# Exploring mutations in an antibody Fv against a DUF739 family protein

The target was a DUF739 family protein: MAFNYSKLRGRIIEKYGSQTDFAKAFGCSDRTLSLKMTGKRPWKQIEILKAIKLLDLSEDDIQDYFFALEVQNI

The starting Fv, with its heavy (H:) and light (L:) chains each numbered sequentially, was: VH: EVQLVQSGAEVKKPGASVKVSCKASGYTNDALPMHWVRQAPGQGLEWIGGILPIRGDTVYRRKFQGRVTMTADTSTSTVYMELSSLRSEDTAVYYCARVNIYGAFGVWGQGTLVTVSS VL: DVQVTQSPSSLSASVGDRVTITCRSSQSLYDEDGYSYFSWYLHKPGKAPQLLIYEISNRASGVPDRFSGSGSGTDFTLTISSLQPEDFATYYCMQLTEDLVTFGQGTKVEIK

A model of the two together, with the target as the first chain:
């Protein structure tokens, strides 16, 4: 099942200016973040909680930012 | 407000399995982890494991690896914990609890007594 | 694995007393932006556990001001500033690190 991270990517840019700056605050490499953002490496449960806090989001935002399904067959 | 309602008490023989359910109602959120914690008579709280319902991935305490299986049904906002090869020391009250964004168990189920009698 | 040692295992106190319960982790709980979490719970016989303190020092909704949490690194403290009759219970600390949960062994508080 593929997830769409475009909303997450937009929030990262809004709050941090770049994926590189967010990666520094999150505590991972640019490469690791890129793998997570493209679905090639999973987000651990506690990593999602950390990201929500860093991005000034709420519990209600988790599904839209991390679990939006990729649109297929369009 | 969210409520977690667990299935009723169970009596099992040694060697059997038990499957306890935990249904979320009210404000549900399948993107928050659901964990299981037990308390045996005269003992403290013991963490068993957790599941992220929307993704289905699990983490188990090493002690329970191989005997516990956690599953989720997001269509009913229900999670399940199945413990196999039951022994008398598995007699306990089993709780489900939802993890909030502050990494704490903010909401707990009422508990399910599982009795393993020889 | 993270080990959390809670002390004392039990205590008796009078109404109005100041009560202090401590937990010590085998590994630093200081996290860089949320990888480790620390919380305190109250548990009474026949009831589900109740969250008291989250993120080391924040009171959960409805928790009276007499409960406070503090600590850093490996050492954490729950304080009840003026013990009330309804405070007899067993108290637990909890650490969540890297998706794994560890509870302290509990402190039974008995009212004289």
């Amino acid at each position: 099942m593929a997830f769409n991270y475009s909303k997450l990517r937009g929030r990262i840019i809004e709050k941090y200016g770049s994926q590189t700056d967010f990666a520094k605050a999150f505590g991972c490499s640019d490469r690791t973040l890129s793998l997570k953002m493209t679905g090639k490496r999973p987000w651990k449960q506690i990593e999602i909680l950390k990201a929500i806090k860093l991005l000034d989001l709420s519990e209600d935002d988790i599904q839209d930012y991390f679990f939006a399904l990729e649109v297929q067959n369009i | 407000e969210v409520q977690l309602v667990q299935s009723g008490a169970e009596v099992k023989k040694p060697g059997a399995s038990v499957k306890v359910s935990c249904k979320a109602s009210g404000y549900t959120n399948d993107a928050l982890p659901m964990h299981w914690v037990r308390q045996a008579p005269g003992q403290g709280l013991e963490w068993i494991g957790g599941i992220l319902p929307i993704r289905g991935d699990t983490v188990y305490r090493r002690k329970f690896q191989g005997r516990v299986t956690m599953t989720a049904d997001t269509s009913t906002s229900t999670v399940y914990m199945e413990l196999s090869s039951l022994r008398s020391e598995d007699t306990a009250v089993y709780y489900c609890a939802r993890v909030n964004i502050y990494g704490a168990f903010g909401v707990w189920g009422q508990g399910t007594l599982v009795t393993v009698s020889s | 694995d993270v080990q959390v040692t809670q002390s004392p295992s039990s205590l008796s106190a009078s109404v109005g007393d100041r009560v202090t319960i401590t937990c010590r982790s085998s590994q630093s709980l200081y996290d860089e932006d949320g990888y480790s979490y620390f919380s305190w719970y109250l548990h009474k016989p026949g009831k589900a556990p109740q969250l008291l303190i989250y993120e080391i020092s924040n009171r959960a909704s409805g928790v009276p001001d007499r409960f406070s949490g503090s600590g850093s690194g490996t050492d954490f403290t729950l304080t009840i500033s003026s013990l009330q009759p309804e405070d007899f219970a067993t108290y637990y600390c909890m650490q969540l690190t890297e998706d794994l949960v560890t509870f302290g062994q509990g402190t039974k508080v008995e009212i004289k």

All structures and binding outcomes described here were computed predictions, not measurements.

## 1. H:Y27→F

In CDR-H1, H:Y27 lay against target D60 and formed a hydrogen bond with it. Carrying H:Y27→F, the binder was essentially unchanged in predicted binding relative to the starting design.

Phenylalanine lacks the tyrosine hydroxyl, so the hydrogen bond disappeared while the ring stayed against target D60. That bond probably contributed little, as is common when water can take over the same role. The mutation was not kept.

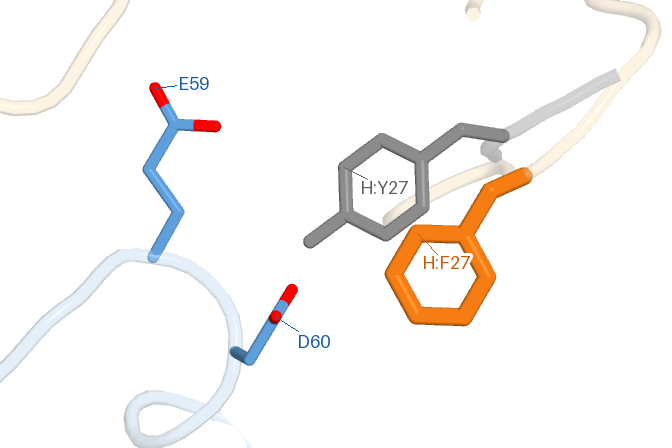
H:Y27→F beside target E59 and D60, with the old side chain in gray, the new one in orange and target residues in blue. Only one of the repeated predictions is pictured each time, with dashes for its possible hydrogen bonds; only those that persist from model to model count as bonds in the text.

## 2. H:L52→Y

H:L52, in CDR-H2, rested against target Q45. Introducing H:L52→Y brought a decline in predicted binding.

The variant could not be placed reliably on the target, so its contacts were unknown. Tyrosine is longer and more rigid than leucine, and its ring may have crowded the space beside target Q45. Leucine stayed.

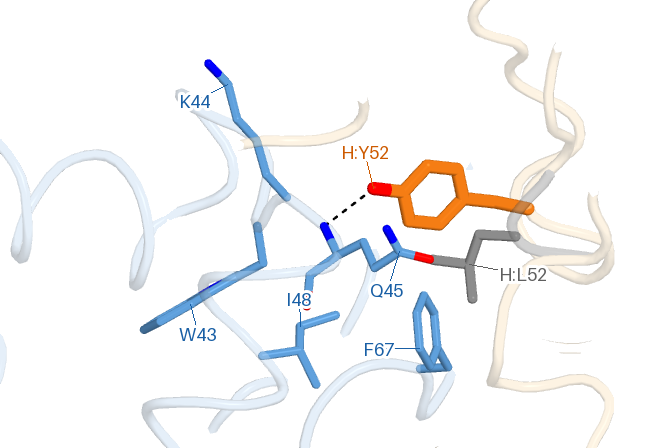
H:L52→Y with target W43, K44, Q45, I48 and F67.

## 3. L:D99→L

In CDR-L3, L:D99 touched target Q45 and I46 and made a hydrogen bond to the backbone of I46. Against the target, the L:D99→L variant was predicted to perform worse than the best design so far.

No dependable bound structure emerged. Leucine resembles aspartate in outline, but its side chain cannot accept a hydrogen bond, so it may have left a target backbone group without a partner. Aspartate was retained.

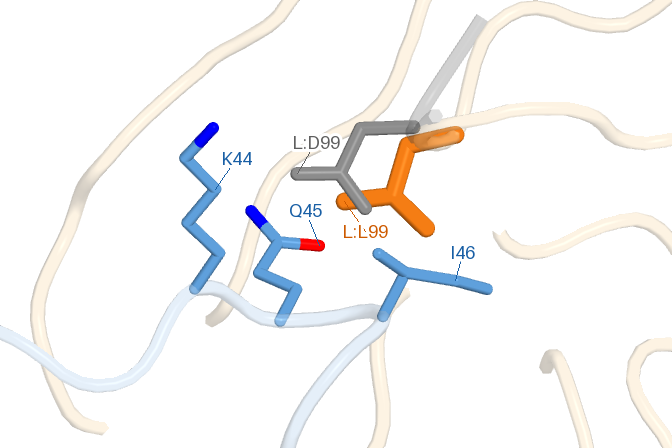
L:D99→L with target K44, Q45 and I46.

## 4. H:D57→E

H:D57, in CDR-H2, was hydrogen-bonded to target Q45. Computed binding to the target after H:D57→E was reduced.

The modelled complex was too uncertain to show what glutamate touched. Because both residues carry the same charge, the extra methylene was the likely problem, perhaps pushing the carboxylate beyond a useful position. The mutation was set aside.

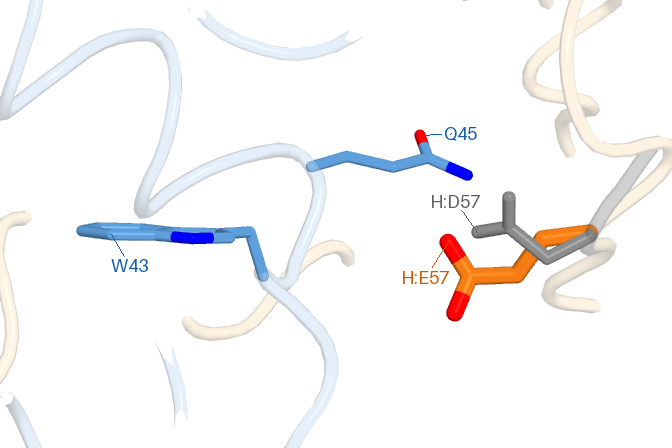
H:D57→E with target W43 and Q45.

## 5. H:I54→L

The CDR-H2 residue H:I54 sat against target Q63 and F67. Carrying H:I54→L, the binder was impaired in predicted binding compared with the best design so far.

Its position on the target was unresolved. Leucine has the same volume as isoleucine but branches one carbon farther from the backbone, which suggested that shape mattered here as well as hydrophobicity. Isoleucine remained.

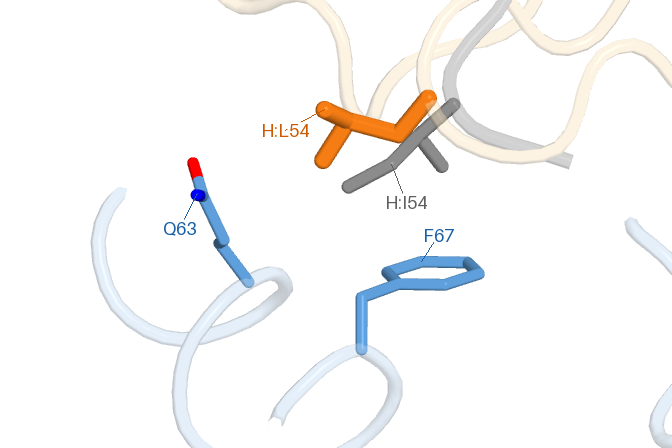
H:I54→L with target Q63 and F67.

## 6. H:V99→D

H:V99, in CDR-H3, only grazed target L49. Introducing H:V99→D produced a steep decline in predicted binding.

There was no trustworthy bound arrangement to inspect. A carboxylate is costly to remove from water, and the nearby target leucine could offer nothing in return. The charge may also have disturbed the CDR loop itself. Valine was kept.

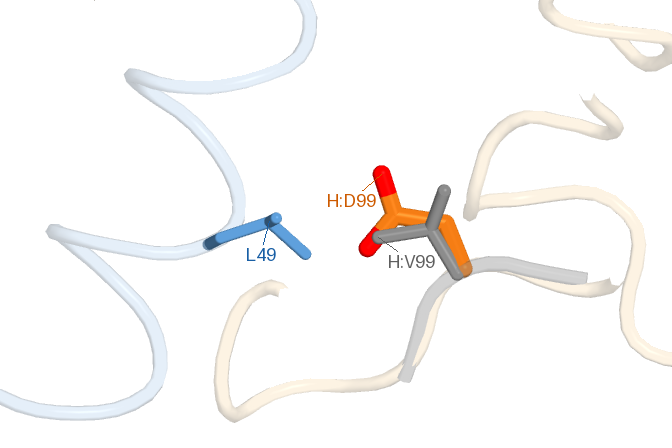
H:V99→D, overlaid on the earlier design's pose, with target L49.

## 7. L:Y37→D

In CDR-L1, L:Y37 leaned on target I46. Against the target, the L:Y37→D variant was predicted to perform far worse than the best design so far.

The prediction did not settle on a credible complex. The mutation removed a broad aromatic surface and put a charge near a hydrophobic part of a target helix, and either change could have been costly. Tyrosine stayed.

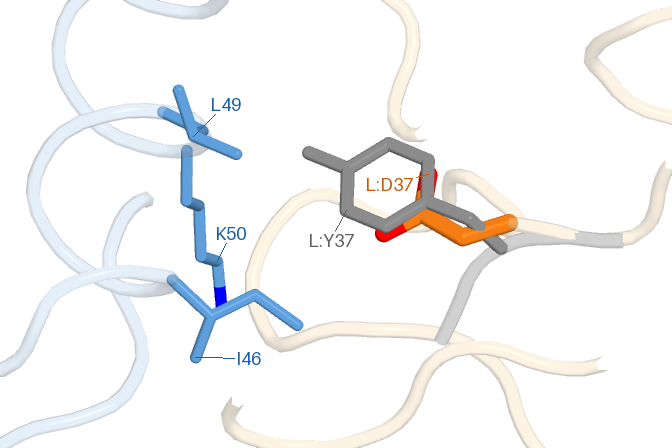
L:Y37→D, overlaid on the earlier design's pose, with target I46, L49 and K50.

## 8. H:P33→H

H:P33, in CDR-H1, was in contact with target Q45. Predicted binding to the target after H:P33→H was about the same.

Histidine maintained that contact. Elsewhere, H:R55 reached target F3 and L:Y37 reached target L49, while target Q45 lost its contact with H:L52 and its hydrogen bond with H:D57. These gains and losses may have cancelled out. The starting sequence remained the best design so far.

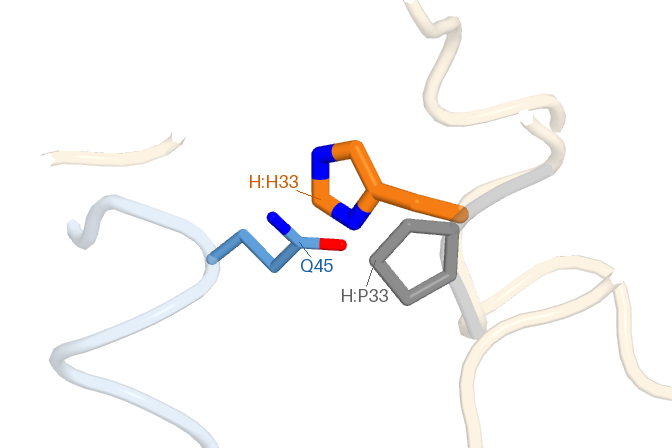
H:P33→H with target Q45.

## 9. H:A31→R

The small CDR-H1 residue H:A31 nestled against target I62 and F67. Carrying H:A31→R, the binder was severely impaired in predicted binding.

No contacts could be assigned with confidence. Arginine is long and charged, and it probably could not be accommodated where a methyl group had met two hydrophobic side chains. The mutation was dropped.

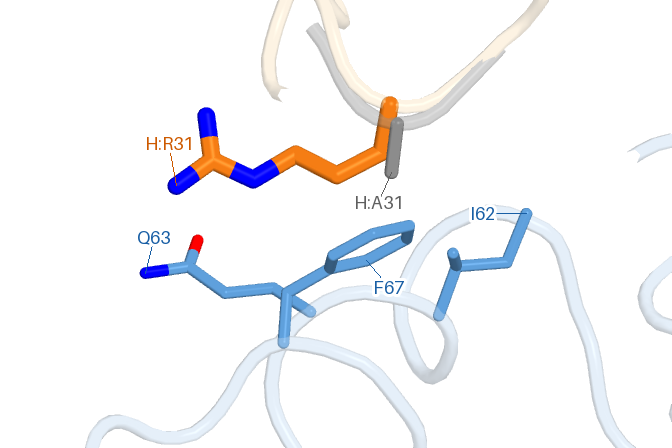
H:A31→R with target I62, Q63 and F67.

## 10. L:S36→R

L:S36, in CDR-L1, had no consistent contact with the target. Introducing L:S36→R gave an improvement in predicted binding.

Arginine made no lasting contact either. Elsewhere, L:E98 came to rest on target I46 and approached the similarly charged target E47, while L:D99 lost its hydrogen bond to the backbone of target I46. These mixed changes did not explain the gain, although an indirect effect on loop shape or local charge was possible. L:S36→R was carried forward into the best design so far.

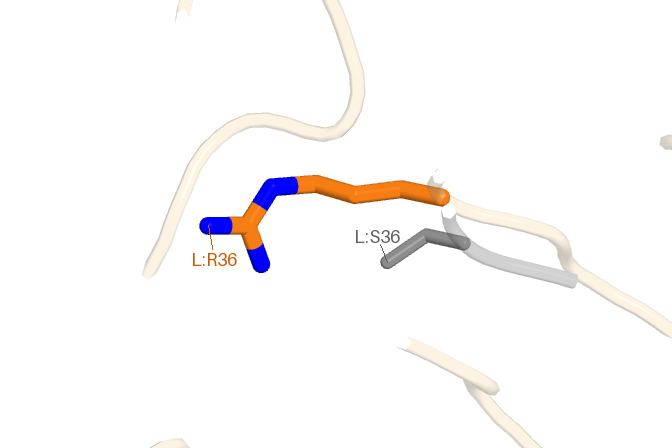
L:S36→R, with no target residue near enough to be drawn.

## 11. H:P33→N

With L:R36 in place, H:P33 still lay against target Q45. Against the target, the H:P33→N variant was predicted to perform better than the best design so far.

Asparagine preserved the contact and added a backbone hydrogen bond with target Q45. L:Y37 gained a contact with target L49, and L:D99 settled against target I46 and recovered its hydrogen bond to that residue's backbone. In exchange, H:L52 and H:D57 lost interactions with target Q45, and L:L96 lost one with target I46.

Replacing proline frees a backbone NH and loosens the loop, which may have allowed the new bond. Histidine had brought no such bond or gain in the earlier background, however, so asparagine's compact side chain probably mattered too. H:P33→N was kept alongside L:S36→R.

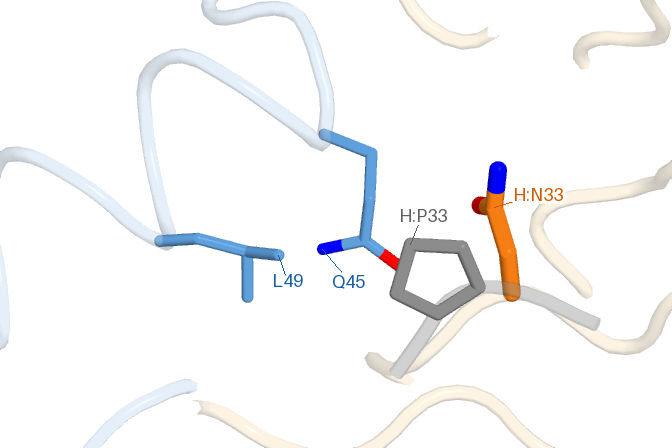
H:P33→N with target Q45 and L49.

## 12. H:I54→V

In the updated design, H:I54 continued to touch target Q63 and F67. Computed binding to the target after H:I54→V was sharply reduced.

The variant had no reliable placement on the target. Valine keeps isoleucine's branch point but is one carbon smaller, so it may have fallen short of target F67. Together with the leucine result, this suggested that the site needed both the reach and the shape of isoleucine, which was retained.

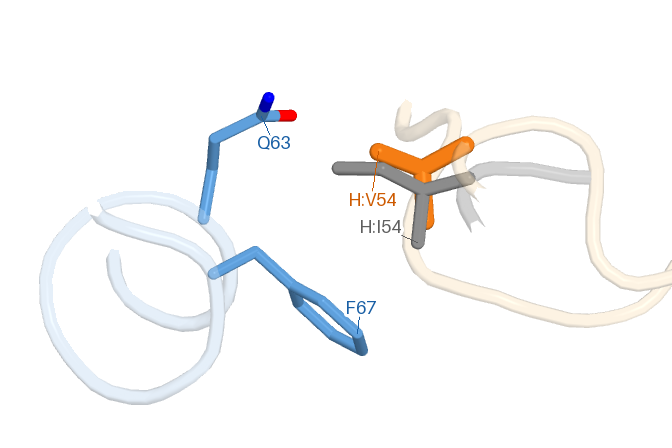
H:I54→V with target Q63 and F67.

## 13. H:R55→S

H:R55, in CDR-H2, formed a hydrogen bond to the backbone of target W43 and lay along target F67. Carrying H:R55→S, the binder was about level with the best design so far in predicted binding.

Serine kept neither interaction, while H:A31 picked up a contact with target Q63. Arginine's contacts may have been worth little more than the cost of immobilizing its long side chain, or the new contact may have compensated for them. The mutation was not adopted.

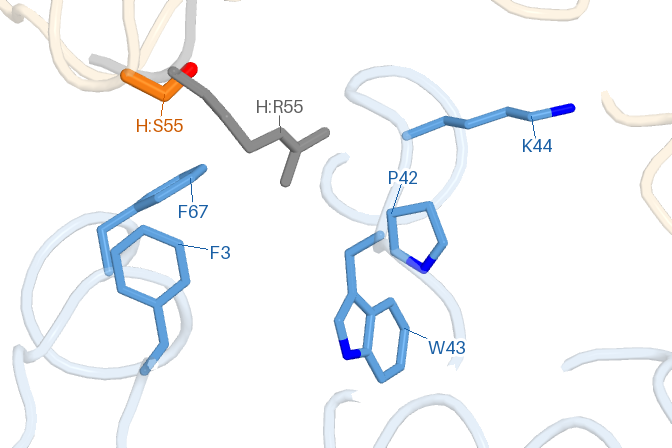
H:R55→S with target F3, P42, W43, K44 and F67.

## 14. H:N33→D

H:N33 touched target Q45 and shared a backbone hydrogen bond with it. Introducing H:N33→D led to a decline in predicted binding.

Aspartate made the same contacts, so these did not account for the result. The two residues are nearly identical in size, which pointed to the negative charge as the likely cause, perhaps through the cost of partly burying it. Asparagine stayed.

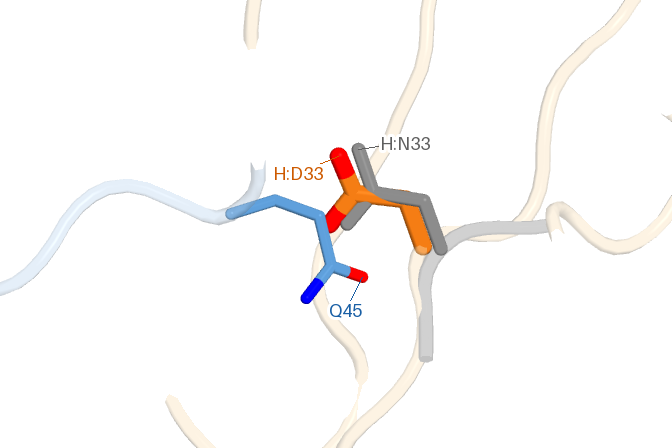
H:N33→D with target Q45.

## 15. H:A31→G

H:A31 still rested against target I62 and F67. Against the target, the H:A31→G variant was predicted to perform better than the best design so far.

Glycine gave up those hydrophobic contacts and formed a backbone hydrogen bond with target Q45. L:L96 regained its contact with target I46, while H:Y27 drew away from target D60 and H:I54 from target Q63. Glycine can adopt backbone angles that are unfavorable for other residues, and this freedom may have let CDR-H1 turn toward target Q45. A preference for a small residue also fitted the large loss predicted with arginine. H:A31→G was kept.

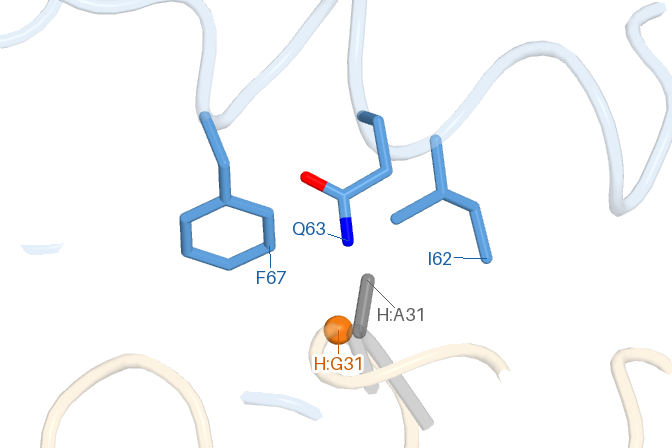
H:A31→G with target I62, Q63 and F67.

## The resulting design and what the target favors

The best design overall combined L:S36→R, H:P33→N and H:A31→G: VH: EVQLVQSGAEVKKPGASVKVSCKASGYTNDGLNMHWVRQAPGQGLEWIGGILPIRGDTVYRRKFQGRVTMTADTSTSTVYMELSSLRSEDTAVYYCARVNIYGAFGVWGQGTLVTVSS VL: DVQVTQSPSSLSASVGDRVTITCRSSQSLYDEDGYRYFSWYLHKPGKAPQLLIYEISNRASGVPDRFSGSGSGTDFTLTISSLQPEDFATYYCMQLTEDLVTFGQGTKVEIK

Its predicted binding was far better than that of the starting Fv, although confidence in the modelled interface was only moderate.

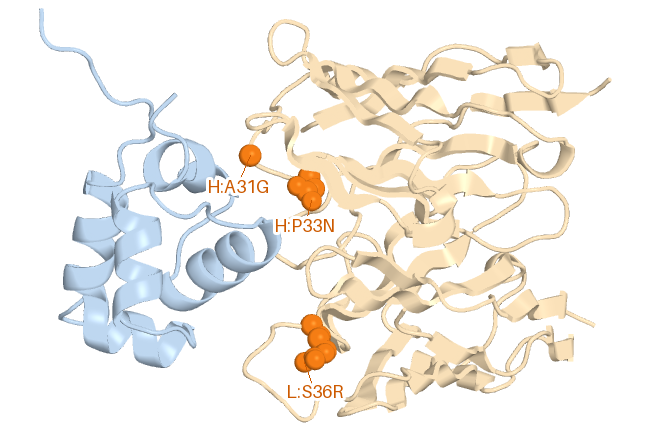
The whole final complex, with the target in pale blue, the binder in pale orange and the side chains that differ from the start as orange spheres.

The predictions favored compact hydrogen-bonding partners around target Q45 and the backbone of target I46. These were glycine at H:31, neutral asparagine at H:33 and aspartate at L:99. In the starting background, leucine was also preferred to tyrosine at H:52, and aspartate to glutamate at H:57.

On the target's hydrophobic surfaces, they favored well-fitted, uncharged side chains: isoleucine at H:54 against target F67, tyrosine at L:37 over target I46 and L49, and valine at H:99. H:L32 and H:I101 covered target I62 and I52, respectively, and salt bridges joined H:R98 to target E59 and L:E55 to target K53, though none of those binder residues was varied. Arginine at L:36 was favored without a stable contact of its own, whereas the H:Y27 hydroxyl and the long H:R55 side chain appeared dispensable.

The changes to avoid, according to the predictions, were added bulk at H:31 or H:52, new negative charge at H:33, H:99 or L:37, a nonpolar replacement for L:D99, and even conservative reshaping of H:I54.